Antibody Fv variants against pullulanase

The target is pullulanase from Bacillales, possibly a single domain of it: MEITGHSVEYLEDPFGLLKGERFEFLLDISVDEEDELYSELGTGLRIILSVEDGQQKIVQYNFFEKESGKVLDFELEEDEEEMVLQYCKNNADA

The starting Fv, numbered sequentially along each chain, is: VH: QVQLQQSGPRLVRPSQTLSLTCAISGDSISSSGFAGSWIRQSPSRGLEWLGRTYYRSSWSNDYAVSVKSRITVNPDTSRNQFTLQLNSVTPEDTALYYCARDADFRILRLVVYWGQGTLVTVSS VL: QSALTQPASVSGSPGQSITISCTGTSSKIGRYNSVSWYQQHPDKAPKVLLYDVTDRASGVSSRFSGSKSGNTASLTISGLQAEDQADYHCSSVTRRNLAVFGGGTKLTVL

Predicted structure:
């Protein structure tokens, strides 16, 4: 599984209800055609990243089919989650 | 300070439509990230999320599978309100109904403000 | 059955610590960083205590703490007080299902 691009959106908290900052990442995912994640319509991964006191964590995620928006019923493996987290950390500014 | 004020009838007959309204002060339903939800509570099932309305580029909804065929949640931007309609009610729909303001529509099912609750009884 | 299982009741004495569990029953919960906890006193609406497993909402006492291990999230209340007697609800969003709330736990302070 490789990340080939992304978009990121900063989520405002106008009421100051929650600590820290949150970002929504939409990641473009590339996998081999034999992989269960493969779709001819494209595979994406939605991430909600929470950042508090320099600590980041993924608080929600889901795979989706890019053209249809259909949620795909798959999970990240532990090593994939670590890779995705590192990617989001490196790209929260841009 | 954000406050959610509920209104609507407390007694509904079987097969009719349950209708409730949630009026918001201290926030706008047109605010970025807004999501308004309905949650009900009964002794037998506890808290049960029913559905929501939210705005991204247009108004959209998400509904719980258990009620999806009978539920509608609508915004009313001119009155700063959102509504619940639940069709074809049975006595099993008797519950304490809450409206709620979620933190952000992109942060799923994190509720940060609750209305006062409306006990709705469904009986003949 | 609920996708999130809580004990129906727990009890403790003033000054003690108690822990309330919230365990996934139909999915792998190890990825549940979105667990929230709500406190509900009799005849009152719930209010959020914790979100994102460990984070306290504004104004919530540090006596309330959260953790997660494997498929189970936990709410711990230290230094129990009479006003802590209430119902406690966990909630989460799994990647596969719509389970919003656990069954709830009634805390009795003896």
């Amino acid at each position: 599984m490789e990340i080939t691009g992304h978009s990121v959106e900063y989520l405002e908290d106008p009421f100051g209800l929650l600590k820290g900052e949150r970002f929504e990442f939409l990641l473009d995912i590339s996998v081999d055609e034999e992989d269960e994640l493969y779709s001819e319509l494209g595979t994406g991964l939605r991430i909600i990243l929470s950042v508090e006191d320099g600590q980041q964590k993924i608080v929600q995620y889901n795979f989706f089919e890019k053209e249809s928006g259909k949620v795909l019923d798959f999970e990240l493996e532990e090593d994939e989650e670590e890779m995705v987290l590192q990617y989001c950390k490196n790209n929260a500014d841009a | 300070q954000v406050q959610l004020q509920q209104s609507g009838p407390r007694l509904v007959r079987p097969s009719q439509t349950l209708s409730l309204t949630c009026a918001i002060s201290g926030d706008s339903i047109s605010s970025s990230g807004f999501a308004g939800s309905w949650i009900r509570q009964s002794p037998s099932r506890g808290l049960e999320w029913l559905g929501r309305t939210y705005y991204r580029s247009s108004w959209s909804n998400d509904y719980a599978v258990s009620v999806k065929s009978r539920i509608t949640v609508n915004p009313d931007t001119s009155r700063n309100q959102f509504t619940l309609q639940l069709n074809s009610v049975t006595p099993e729909d008797t519950a304490l109904y809450y409206c709620a303001r979620d933190a952000d529509f992109r942060i799923l099912r994190l509720v940060v403000y609750w209305g006062q609750g409306t006990l709705v009884t469904v009986s003949s | 059955q609920s996708a999130l299982t809580q004990p129906a009741s727990v009890s403790g004495s003033p000054g003690q610590s108690i822990t309330i569990s919230c365990t996934g029953t139909s999915s792998k919960i190890g990825r549940y960083n979105s667990v929230s906890w709500y406190q509900q006193h009799p005849d009152k609406a719930p209010k959020v205590l914790l979100y994102d497993v460990t984070d306290r909402a504004s104004g919530v006492s540090s006596r309330f703490s959260g953790s997660k291990s494997g498929n189970t999230a936990s709410l711990t209340i230290s230094g129990l007080q009479a006003e802590d007697q209430a119902d406690y609800h966990c909630s989460s969003v799994t990647r596969r299902n719509l389970a919003v709330f656990g069954g709830g736990t009634k805390l009795t302070v003896l």

Nothing here is measured at the bench; the structures and all effects on binding are a model's predictions.

The first step combines heavy R56Y with light S34A, and the predicted effect is negative. In the starting design, heavy R56 forms a salt bridge with target E24, which tyrosine cannot replace. Light S34 hydrogen-bonds to target V59 backbone to backbone, as alanine could in principle. The variant has no reliable modelled pose, so neither edit can be singled out, and the start remains the current lead.

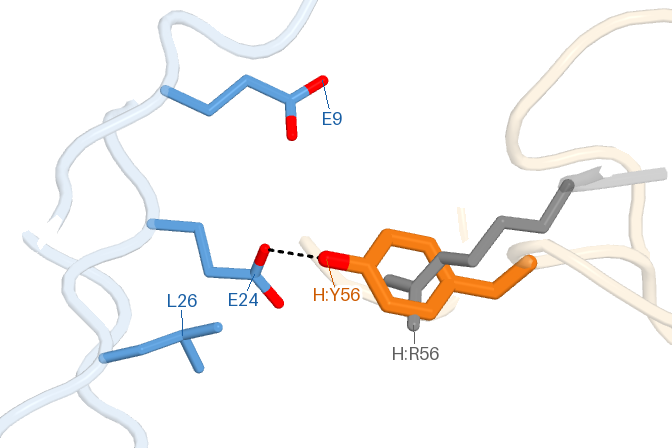
Heavy R56Y is shown near target E9, E24 and L26, with the old side chain gray, the new one orange and target residues blue. Here and below, any dashes link polar atoms that lie close in one sampled model; the text follows the consensus of the predictions, so the two can differ.

Next comes light Y51K, whose predicted effect is negative. This framework tyrosine rests against target L18 and hydrogen-bonds to the backbone of target K19. The variant cannot be placed with confidence, but a flexible, charged lysine is plausibly a poor substitute for a ring lying on leucine.

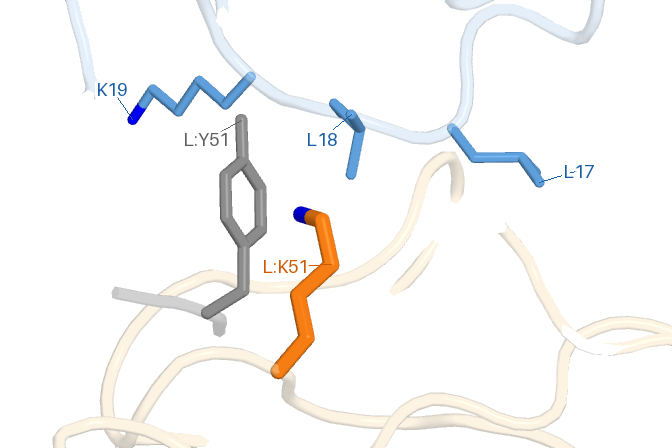
Light Y51K is shown with target L17, L18 and K19.

Pairing light Y51E with light D55E has a negative predicted effect. The first edit takes the ring away from target L18. The second lengthens a CDR-L2 acid that pairs with target K57 but also sits near the like-charged target E52. Lost packing or added repulsion could be responsible, though there is no dependable pose to check.

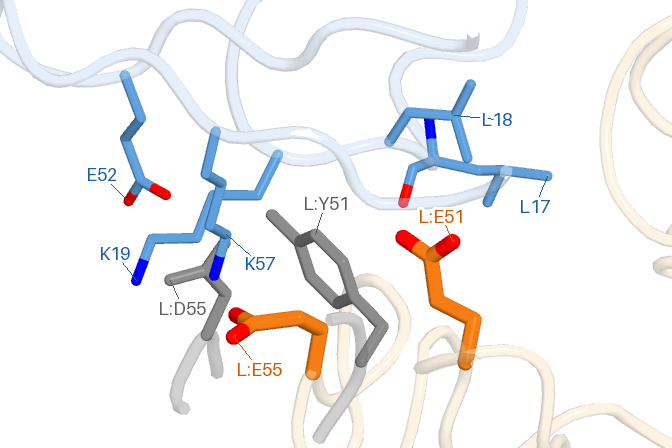
Light Y51E and D55E appear with target L17, L18, K19, E52 and K57.

For heavy R106M with light N33F, the predicted effect is negative. Heavy R106, in CDR-H3, makes a salt bridge to target E9, lies against target L11 and E24, and bonds through its backbone to target R46. Light N33 hydrogen-bonds to the backbone of target I58 and touches target V59. Both edits trade polar groups for hydrophobic ones, so either may be costly, and the resulting pose is uncertain.

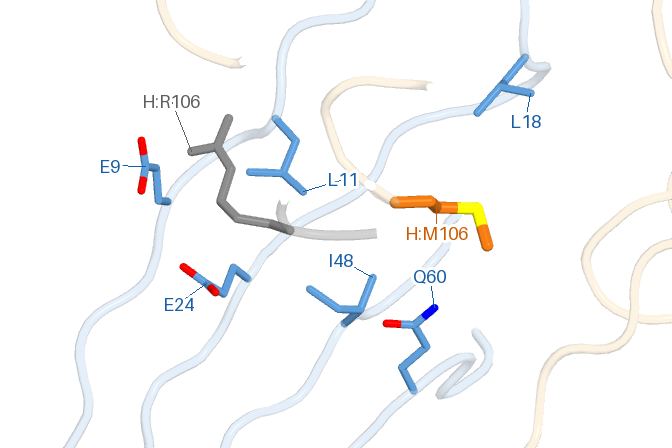
Heavy R106M is laid onto the earlier design's pose, among target E9, L11, L18, E24, I48 and Q60.

Light D55T, on its own, is predicted to be neutral. Threonine gives up the salt bridge to target K57, but hydrogen-bonds to target E52 and leans on target K19. Among other shifts, light D52 pairs with target R22 and heavy V2 leaves target F15. Gains and losses seem to cancel, and the edit is not kept.

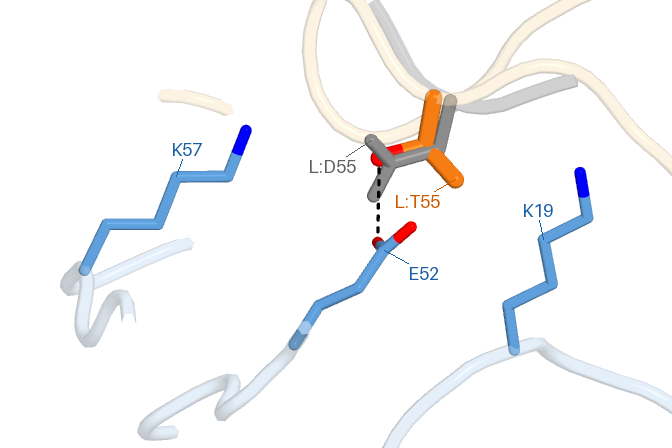
Light D55T is shown with target K19, E52 and K57.

The next step makes light S34K and light D52Q, with a negative predicted effect. Both original residues meet target V59, light S34 by a backbone hydrogen bond and light D52 by packing, and the latter also has a backbone hydrogen bond with target K57. Longer side chains may crowd this strand, but without a trustworthy pose that is only an inference.

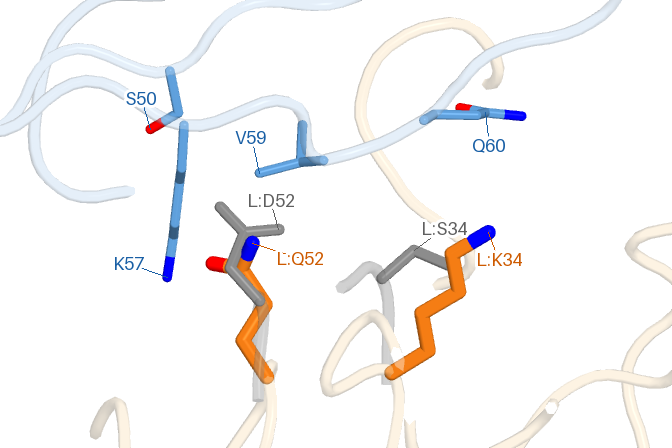
Light D52Q and S34K appear with target S50, K57, V59 and Q60.

With heavy L108I and light R95S together, the predicted effect is negative. Heavy L108 meets target Q60 through packing and a backbone hydrogen bond, while light R95, in CDR-L3, forms a salt bridge with target E75. The variant settles into no convincing pose, leaving the cause unresolved. The start is still the current lead.

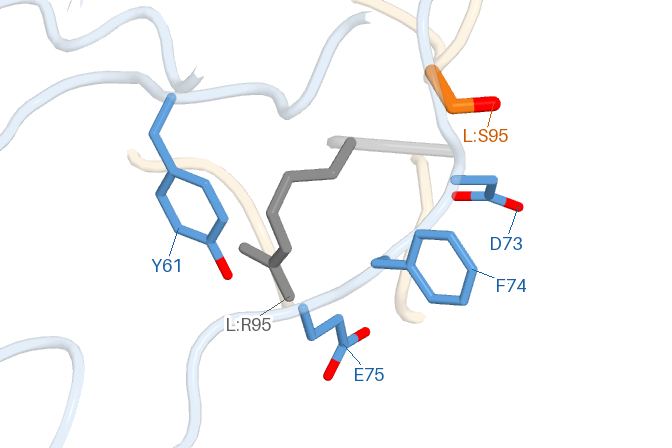
Light R95S is shown with target Y61, D73, F74 and E75.

Light R95S is then paired with light R96S, and the predicted effect is positive. The arginines give up their salt bridges to target E75 and D73, respectively. Light S95 now hydrogen-bonds to target D73, light S96 has no lasting contact, and light R31 takes up a salt bridge with target E75. Perhaps thinning a cluster of arginines lets the remaining side chains fit this acidic loop better. Both edits are carried into the current lead.

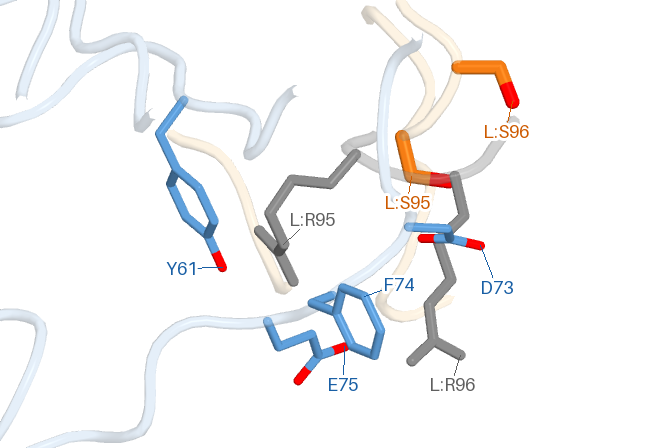
Light R95S and R96S appear with target Y61, D73, F74 and E75.

Adding heavy D27L and light V93I gives a negative predicted effect. Each position keeps its partner, target F15 for heavy 27 and target Q60 for light 93, but heavy R101 loses its packing on target F15. The extra hydrophobic bulk finds no new partner and may disturb the arrangement around that ring. Neither edit is retained.

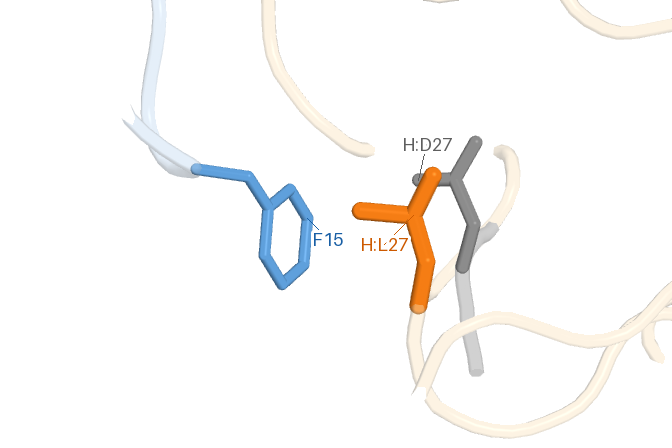
Heavy D27L is shown beside target F15.

Heavy L108I alone comes out neutral in the prediction. Isoleucine touches target V59 as well as Q60, but lacks the leucine's backbone hydrogen bond to the latter. Light S34 also leaves target Q60, and light N97 loses its hydrogen bond to target N62. This looks like an even trade, and leucine stays.

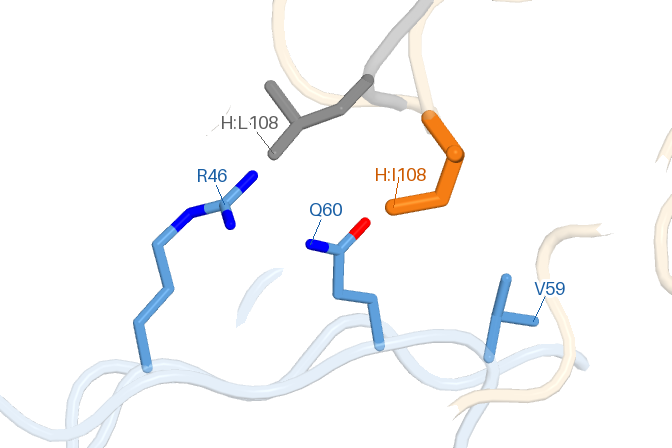
Heavy L108I is shown with target R46, V59 and Q60.

In CDR-L1, light Y32F with light S34N has essentially no predicted effect. The tyrosine lies against target Y61 and hydrogen-bonds to its backbone, whereas phenylalanine makes no persistent contact. Asparagine touches target Q60 as serine does. Light N33 also loses its bonds to the backbone of target I58 and V59. The contacts do not explain why these losses are tolerated, and the current lead is unchanged.

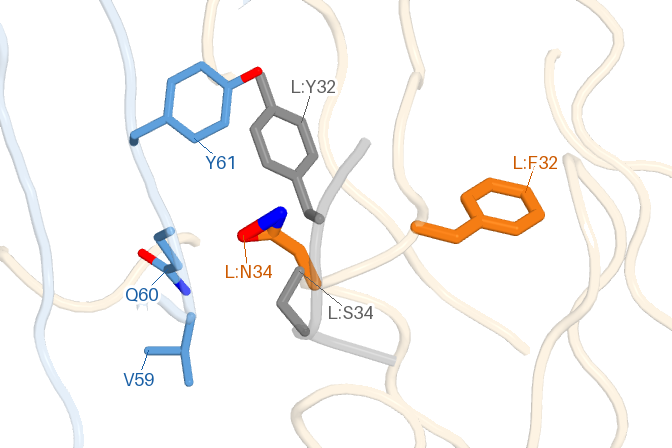
Light Y32F and S34N appear with target V59, Q60 and Y61.

The following step is heavy R109G, in CDR-H3, and its predicted effect is positive. Neither residue holds a stable contact with the target, and the only contact change is that heavy I107 leaves target R22, which hardly explains a gain. Glycine may ease the loop's conformation, or removing an unpartnered charge may help. The edit joins the current lead.

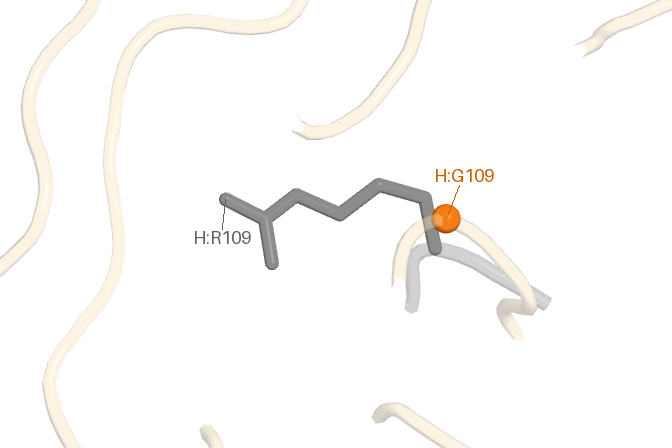
Heavy R109G is shown with no target residue close enough to draw.

On this background, heavy L108I has a positive predicted effect. This time isoleucine keeps the backbone hydrogen bond to target Q60 and adds packing against it, although heavy R101 leaves target F15 and light S58 leaves target L17. Since the same edit is neutral beside heavy R109, the neighboring glycine may help accommodate a beta-branched side chain. The isoleucine is carried forward.

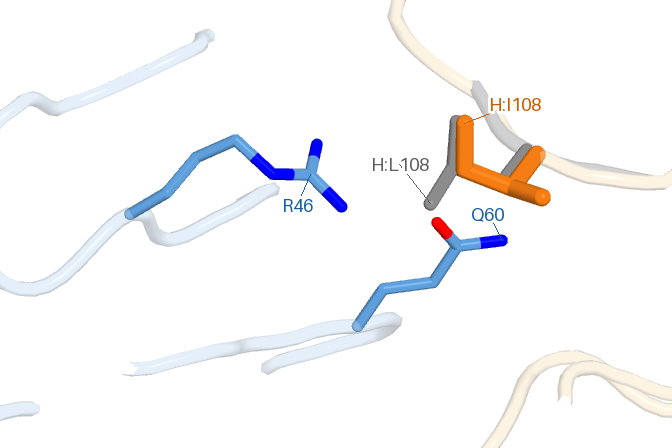
Heavy L108I is shown with target R46 and Q60.

For heavy R56K with light S34N, the predicted effect is neutral. Lysine does not maintain the arginine's salt bridge to target E24, while asparagine preserves the contact with target Q60. Heavy R101 and light S58 regain target F15 and L17, possibly in compensation, though light R56 approaches the like-charged target K19. The current lead stands.

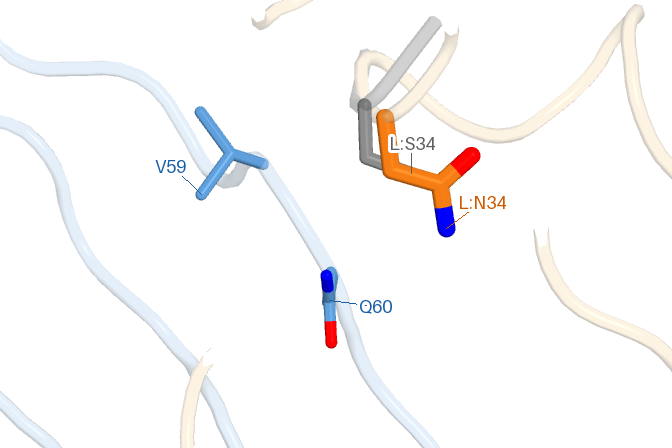
Light S34N is shown with target V59 and Q60.

Heavy I108L with light S95G leaves the prediction about level. Leucine keeps the backbone bond to target Q60 but shifts its packing to target R46. Light S95 only grazes target V71 and D73 here, so glycine has little to lose. Heavy D104 and light N97 let go of target L11 and N62, respectively. The two edits' contributions cannot be separated, and neither is kept.

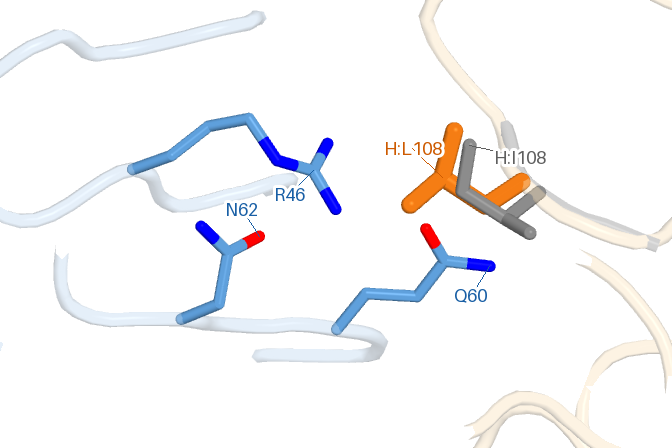
Heavy I108L is shown with target R46, Q60 and N62.

Light K28N and light T54S together have a positive predicted effect. Light 28 has no sustained target contact before or after, and light 54 only brushes target K57 either way. Elsewhere, heavy R101 and V112 come to rest on target F15, while light R56 nears target K19. The benefit seems indirect and cannot be assigned to one edit. Both enter the current lead.

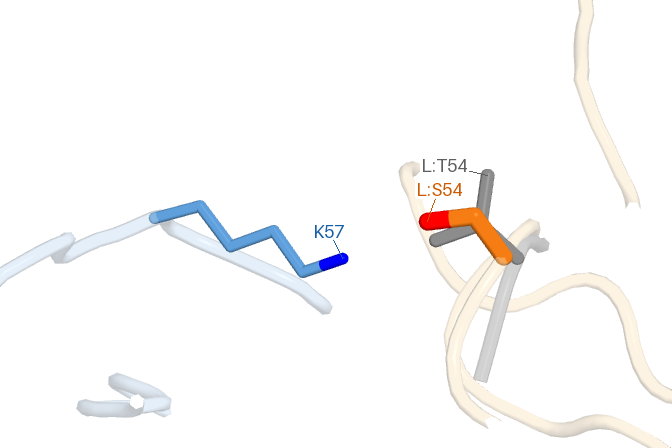
Light T54S is shown beside target K57.

The best design overall carries heavy L108I and R109G with light K28N, T54S, R95S and R96S. Relative to the start, the predicted effect is large and positive, and the interface is modelled with confidence. Its sequence is: VH: QVQLQQSGPRLVRPSQTLSLTCAISGDSISSSGFAGSWIRQSPSRGLEWLGRTYYRSSWSNDYAVSVKSRITVNPDTSRNQFTLQLNSVTPEDTALYYCARDADFRIIGLVVYWGQGTLVTVSS VL: QSALTQPASVSGSPGQSITISCTGTSSNIGRYNSVSWYQQHPDKAPKVLLYDVSDRASGVSSRFSGSKSGNTASLTISGLQAEDQADYHCSSVTSSNLAVFGGGTKLTVL

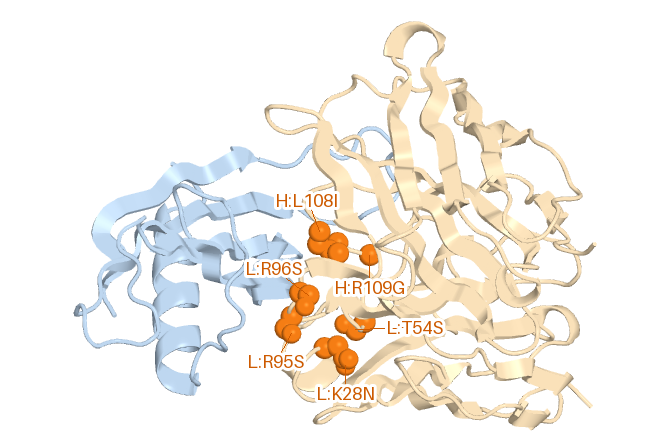
The whole final complex is shown with the target pale blue, the binder pale orange and side chains that differ from the start as orange spheres.

The predictions favor a binder that covers the target's hydrophobic loop residues F15, L17 and L18 with nonpolar and aromatic side chains, notably heavy L110, V112 and Y113 and light Y51. They also favor keeping heavy R106 opposite target E9, and compact polar residues at light 33, 34 and 52 along the target strand from K57 to Q60, though that evidence comes from paired edits. At target Q60, heavy isoleucine 108 is preferred when glycine follows it. By the acidic target D73 and E75, the favored arrangement is light R31 with serines at both light 95 and 96.

What to avoid, on these predictions, is a charged residue at light 51, longer side chains at light 34 and 52 together, and the hydrophobic pairs tried at heavy 106 with light 33 and at heavy 27 with light 93. Salt bridges deserve individual judgment, since designs lacking those from heavy R56 or light D55 are predicted to bind about as well.